# Reading the interface of a minibinder against a Streptomyces isomerase

The target was an isomerase from Streptomyces, possibly a single domain of it: MPLITVDHSAGLDERLDHDGLAGAVHQACVDKVAARIPACKTTFRSAGENVVGDGAEPVQVLHVEIALLAGRTEEAKAALAETVLGLLPAHIQDPAGVHLSVEVRDLDPAYRSAIA

The starting design was a 68-residue, three-helix minibinder: SNEQEAALDLLERMLRALQRRPEIELGQRAIAIIFELKISLEETGDKEKMRRLERIMDKIMEIVDDNF

The site was made largely of loops. Binder helix 2 lay along the target's Leu69 to Arg72 loop, reaching target Pro109 at one end and a patch of target Val33, Ala34, Arg72 and Ala76 at the other. Helix 3 passed over target Ala34, Arg36 and Ala39, and the binder's tail met target Ser113.

Every structure and outcome here was computed, and none was measured in an assay. Each trial mutated the best binder so far, called the parent; residues belong to the binder unless identified as the target's.

## The tail and the middle of the interface

Trial 1 put glutamine in place of Met61, serine in place of Glu62 and tyrosine in place of Phe68. Met61 had grazed the target around Arg36, Glu62 had rested on that arginine, and the Phe68 backbone had hydrogen-bonded to target Ser113. Against the parent, the variant lost heavily on predicted binding. It could not be placed on the target with confidence, so there were no contacts to single out a cause.

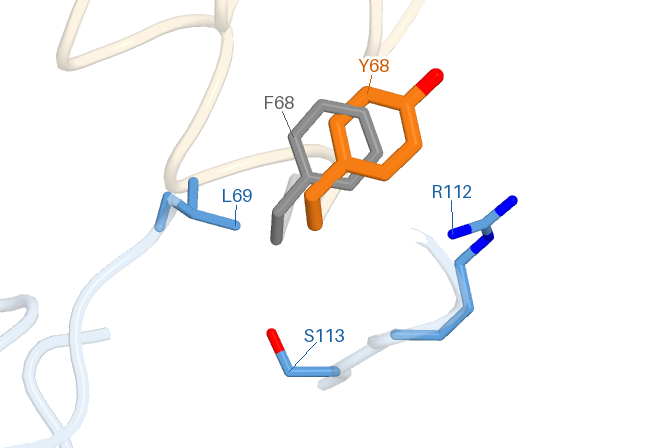
Tyrosine in place of Phe68 near target Leu69, Arg112 and Ser113, with the old side chain gray, the new one orange and target residues blue. Dashes in these pictures mark polar contacts in a single prediction; the text follows the consensus of the predictions, so the two can differ.

Trial 2 put tryptophan in place of Phe35, which had covered target Val33, Ala34, Arg72 and Ala76, and serine in place of Phe68, the partner of target Ser113. It would seem that this left computed affinity about where it was, and the parent stayed. Trp35 kept all those contacts but Ala34, while Ser68 only brushed target Ala114. Val64 gained target Leu69, and Asp65 stopped leaning on target Arg36. A larger aromatic ring could apparently do much the same job at position 35.

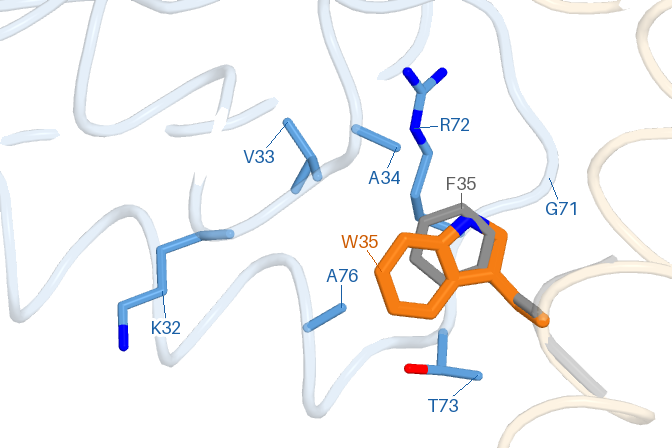
Tryptophan in place of Phe35, among target Val33, Ala34, Arg72 and Ala76.

Trial 3 put serine in place of Ala32, which had sat against target Gly71, and glutamine in place of Met57, which had touched target Ala34. With these mutations, the binder was predicted to bind more avidly, and it became the parent. Both residues kept their partners. Polar groups might suit the exposed backbone of these loops, but no new hydrogen bond from either explained the gain.

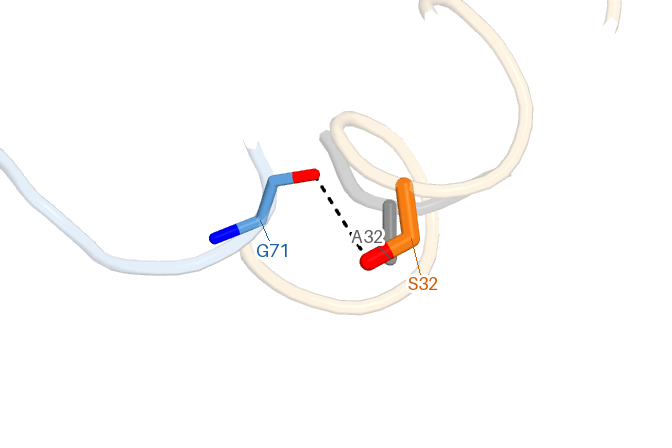
Serine in place of Ala32, beside target Gly71.

## Along helices 2 and 3

Trial 4 put histidine in place of Ile24 and arginine in place of Ser32, which had contacted target Leu69 and Gly71 respectively. Modelled binding was little changed by this pair, which was not kept. His24 met target Arg112 instead, Arg32 stayed on Gly71, and Phe68 lost a backbone hydrogen bond that the parent made to target Tyr111. Position 32 seemed to have room for a long side chain.

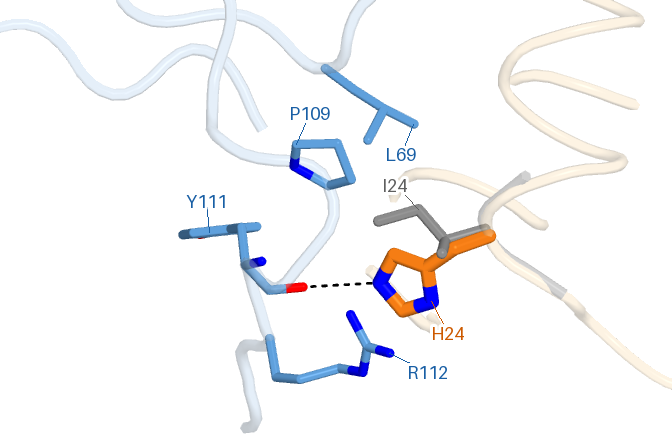
Histidine in place of Ile24, with target Leu69, Pro109, Tyr111 and Arg112.

Trial 5 put phenylalanine in place of Glu62, which had lain on target Arg36, and valine in place of Phe68, whose backbone had bonded to target Tyr111 and Ser113. The variant roughly tied with the parent on predicted binding and was set aside. Phe62 still lay on the arginine, though Asp65 no longer did; Val68 made no lasting contact, and Val64 picked up target Leu69. The tail's bonds appeared dispensable, or at least replaceable.

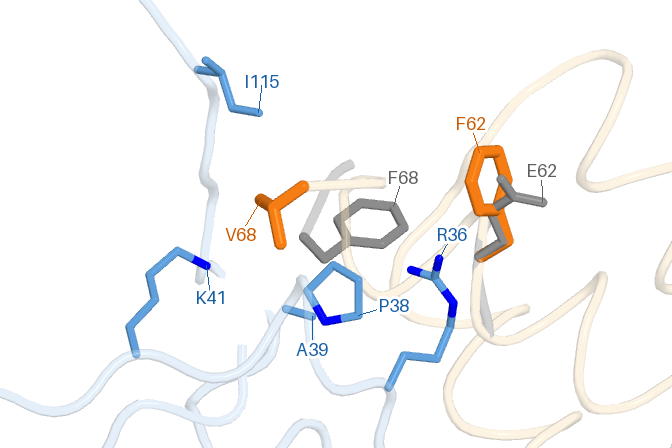
Valine in place of Phe68 and phenylalanine in place of Glu62, with target Arg36, Pro38 and Ala39 and the old binder laid onto the new pose.

Trial 6 put valine in place of both Phe35, on the target patch around Val33, and Ile39, which had grazed target Thr73. It would seem that this left computed affinity lower. Val35 reached only Val33, and contacts with target Leu69 and Gly71 were lost. Ile34 now met target Ala34, and Gln28 and Lys38 bonded to target backbone, without making up the difference. Valine was probably too short to span the patch, though its effect was not isolated.

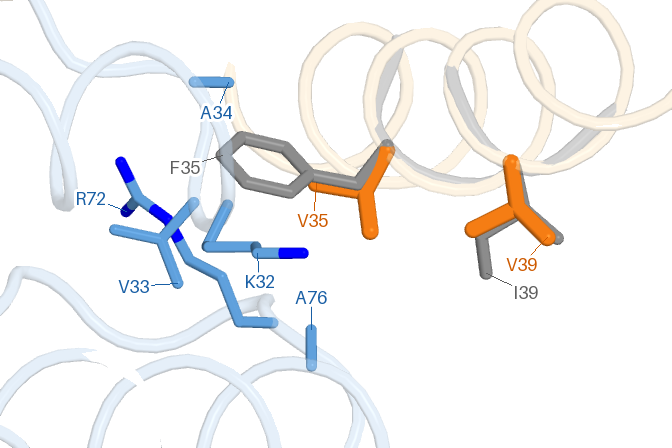
Valine in place of Phe35 and of Ile39, with target Val33, Ala34, Arg72 and Ala76 and the old binder laid onto the new pose.

Trial 7 put glutamate in place of Gln28, which had touched target Leu69 and Ala70, and lysine in place of Glu43, which had no steady partner. The resulting binder was predicted to bind more avidly, and both mutations were carried forward. Glu28 kept only Ala70 and Lys43 stayed clear of the target, so the contacts did not account for the improvement.

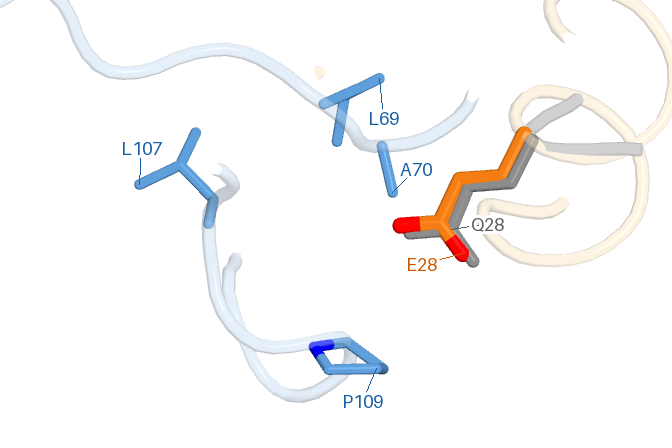
Glutamate in place of Gln28, near target Leu69, Ala70 and Pro109.

## Around target Arg36

Trial 8 put glutamate in place of Ala6, lysine in place of Glu36 and methionine in place of Gln57. Ala6 had been off the interface, Glu36 had brushed target Thr73, and Gln57 had touched target Ala34. Modelled binding was badly compromised by these mutations. The binder shifted: Met57 moved onto target Arg36, Glu62 and Asp65 ceased to rest there, and Phe35 lost target Ala34. New salt bridges, from Glu25 to target Arg112 and Asp58 to target Arg36, did not compensate. Since the starting pose had accommodated Met57, the charge reversal at position 36 was a plausible contributor.

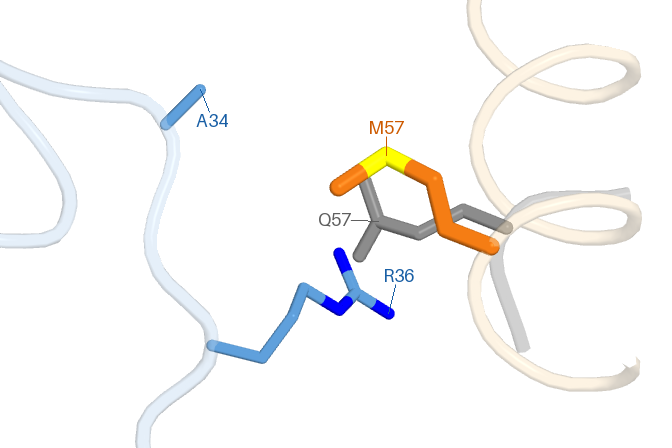
Methionine in place of Gln57, with target Ala34 and Arg36 and the old binder laid onto the new pose.

Trial 9 put threonine in place of Glu28, tyrosine in place of Asp65 and threonine in place of Asn67. Glu28 had touched target Ala70, Asp65 had met target Ala39 and formed a salt bridge with target Arg36, and Asn67 had skimmed target Ser113. Against the parent, the variant lost on predicted binding. Tyr65 spread over the target's N-terminus and the stretch around Arg36, and hydrogen-bonded to target Arg72. Thr28 added target Leu69 and Ile39 gained target Thr73, but Met61 left target Arg36 and the tail released target Tyr111. Broader contact may have been a poor trade for the salt bridge.

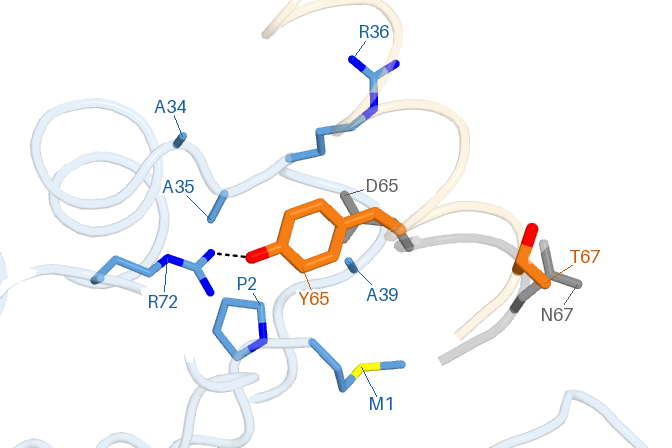
Tyrosine in place of Asp65 and threonine in place of Asn67, with target Met1, Pro2, Arg36, Ala39 and Arg72.

## The target's Val33 patch and Gly71 loop

Trial 10 put tyrosine in place of Phe35, glutamate in place of Met61 and leucine in place of Val64. Phe35 had occupied its usual patch, Met61 had rested on target Arg36, and Val64 had grazed target Met1 and Leu69. It would seem that this left computed affinity far lower. No reliable pose emerged; burying a new hydroxyl or carboxylate could have been costly, but that remained conjecture.

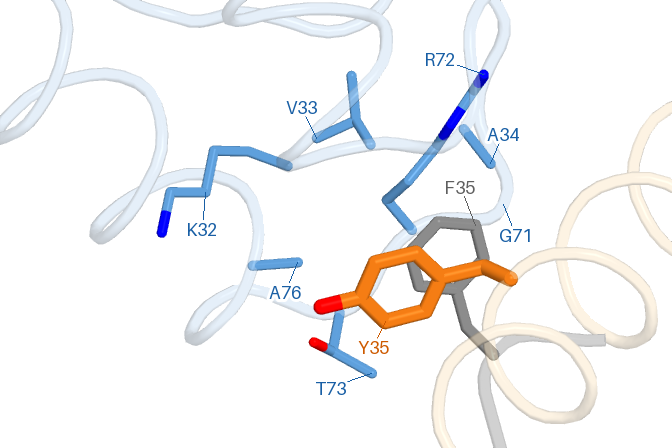
Tyrosine in place of Phe35, with target Val33, Ala34, Arg72 and Ala76.

Trial 11 put asparagine in place of Glu28, the neighbour of target Ala70, and valine in place of Phe35 on the target's Val33 patch. With this pair, the binder was predicted to bind much less avidly. Val35 again held only Val33, while Asn28 moved to target Gly71 and both Ile31 and Ser32 came off it. Lys38 and Gln57 bonded to the backbone of target Val30. The resemblance to trial 6 suggested that the ring helped hold helix 2 in register.

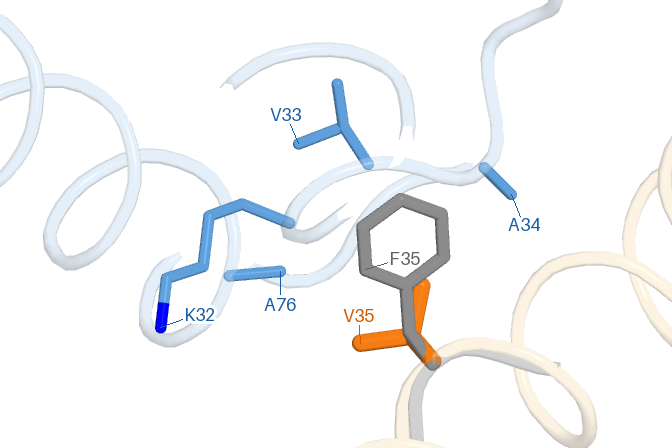
Valine in place of Phe35, with target Lys32, Val33, Ala34 and Ala76 and the old binder laid onto the new pose.

Trial 12 put leucine in place of Ile31 and alanine in place of both Ser32 and Phe68. Ile31 had lain across target Gly71 and Arg72, Ser32 had shared that glycine, and Phe68 had bonded to target Tyr111 and Ser113. Modelled binding was severely compromised. The complex was too uncertain to read. Ala32 had served in the starting design and other tail mutations had been tolerated, so suspicion fell on leucine's different branching, without proof.

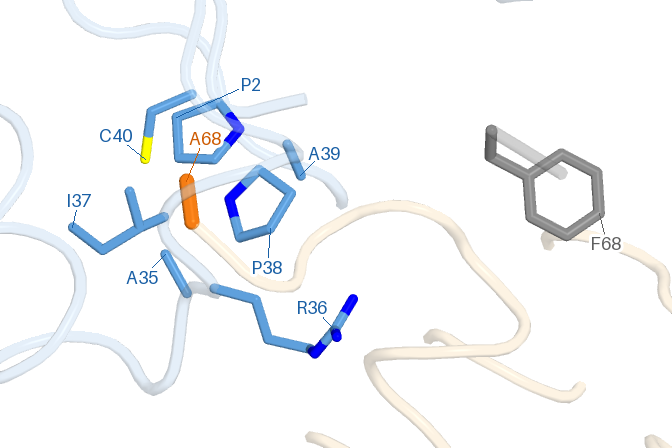
Alanine in place of Phe68, with target Pro2, Arg36, Pro38 and Ala39 and the variant laid onto the earlier design's pose.

Trial 13 put isoleucine in place of Glu28, tyrosine in place of Phe35 and lysine in place of Gln57. Their target partners had been Ala70, the Val33 patch and Ala34 respectively. Against the parent, the variant lost on predicted binding by a wide margin. Ile28 and Lys57 kept those partners, while Tyr35 hydrogen-bonded to the backbone of target Val33 and lost target Ala34. That bond may not have repaid the cost of stripping water from the hydroxyl, and the lysine could also have hurt.

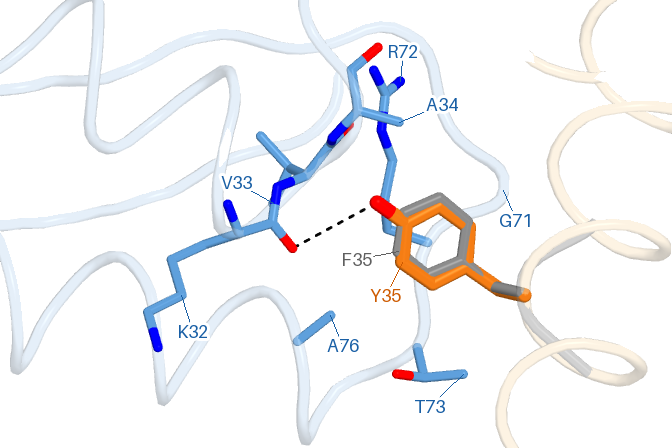
Tyrosine in place of Phe35, beside target Val33, Ala34, Arg72 and Ala76.

Trial 14 put asparagine in place of Glu28, at target Ala70, and tyrosine in place of Phe35, on the target's Val33 patch. It would seem that this left computed affinity much lower. Tyr35 made the same backbone bond but rested only on target Arg72 and Thr73. Asn28 made merely glancing contacts, and Ser32 lost target Gly71. All three Tyr35 variants had fared badly, implicating the hydroxyl, although it was never tested alone.

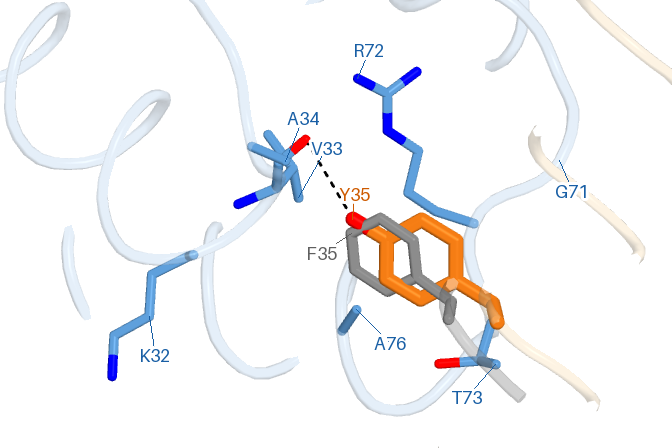
Tyrosine in place of Phe35, with target Val33, Gly71, Arg72 and Thr73.

Trial 15 put histidine in place of Ser32, tryptophan in place of Phe35 and asparagine in place of Glu36. On the target, these had met Gly71, the Val33 patch and, faintly, Thr73. The resulting binder was predicted to bind much as before, and the parent was retained. His32 and Asn36 kept their contacts, Trp35 behaved as in trial 2, and Met61 slipped off target Arg36. The patch seemed to accept extra aromatic bulk more readily than a hydroxyl.

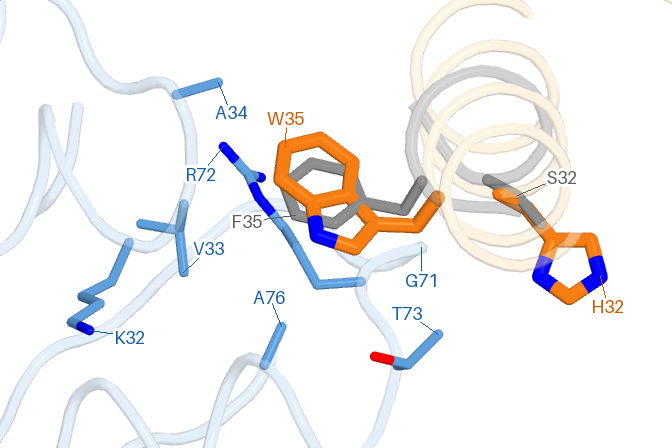
Tryptophan in place of Phe35 and histidine in place of Ser32, with target Val33, Gly71, Arg72 and Ala76.

## The target's Pro109 edge and the binder's outer surface

Trial 16 put isoleucine in place of Glu5, glutamate in place of Asp9 and isoleucine in place of Glu28. Only Glu28 had steadily touched the target, at Ala70. Modelled binding was improved by this set, and the variant became the parent. Ile28 spanned target Ala70 and Pro109, while the helix 1 positions stayed off the interface. Phe68 exchanged its bond to target Tyr111 for a backbone-to-backbone bond with target Ser113, and Asp65 lay less closely on target Arg36. Nonpolar contact with the proline plausibly helped, although Ile28 had neither reached it nor rescued the variant in trial 13.

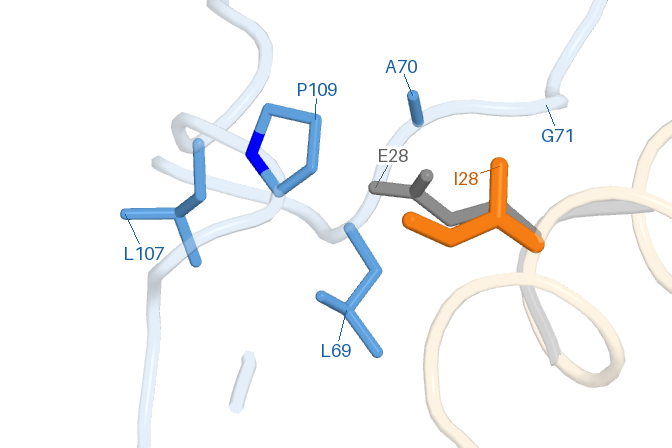
Isoleucine in place of Glu28, with target Leu69, Ala70 and Pro109.

Trial 17 put alanine in place of Gly27, alanine in place of Glu48 and leucine in place of Glu54, none of which had a steady target contact. Against the parent, the variant won on predicted binding, and it was kept. The new residues made no lasting contact either, so the interface offered no explanation. Alanine favors a helix more than glycine does and may have steadied helix 2.

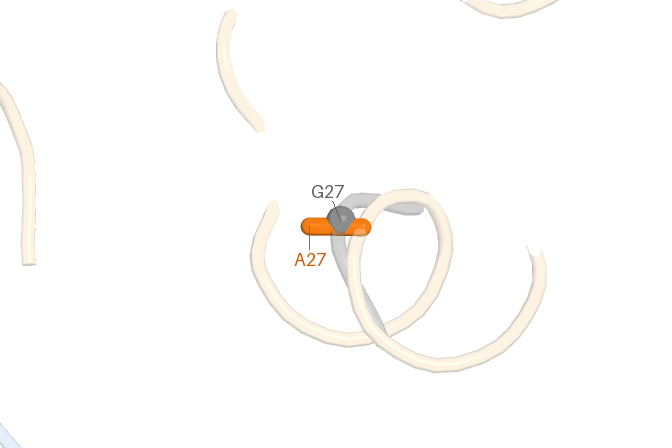
Alanine in place of Gly27, with no target residue close enough to draw.

## The whole interface

The best design combined the mutations of trials 3, 7, 16 and 17, with Ile28 superseding Glu28, and was predicted to bind far better than the start, in a confidently modelled complex.

Its sequence was: SNEQIAALELLERMLRALQRRPEIELAIRAISIIFELKISLEKTGDKAKMRRLLRIQDKIMEIVDDNF

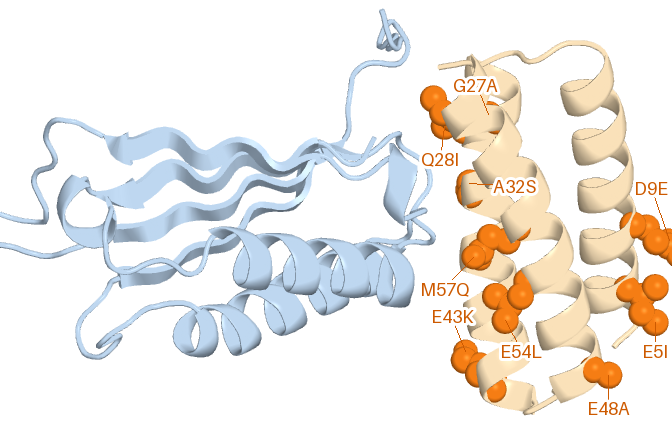
The final complex, with the target pale blue, the binder pale orange and side chains that differ from the start as orange spheres.

The predictions favored a mostly nonpolar face on helix 2. At its center was phenylalanine at position 35, over target Val33, Ala34, Arg72 and Ala76, with tryptophan tolerated. Isoleucines at 24, 28, 31 and 39 followed the target's Leu69 to Thr73 loop and reached its Pro109. Position 32 was permissive, with serine retained against target Gly71.

On helix 3, the favored design set Gln57 against target Ala34 and surrounded target Arg36 with Met61, Glu62 and a salt bridge from Asp65. The tail bonded to target Ser113 through its backbone and seemed less demanding.

The predictions argued most consistently against valine or tyrosine at 35. More tentatively, since the mutations came in groups, they disfavored leucine at 31, asparagine at 28, lysine at 36, a polar residue at 61 and tyrosine in place of the acid at 65.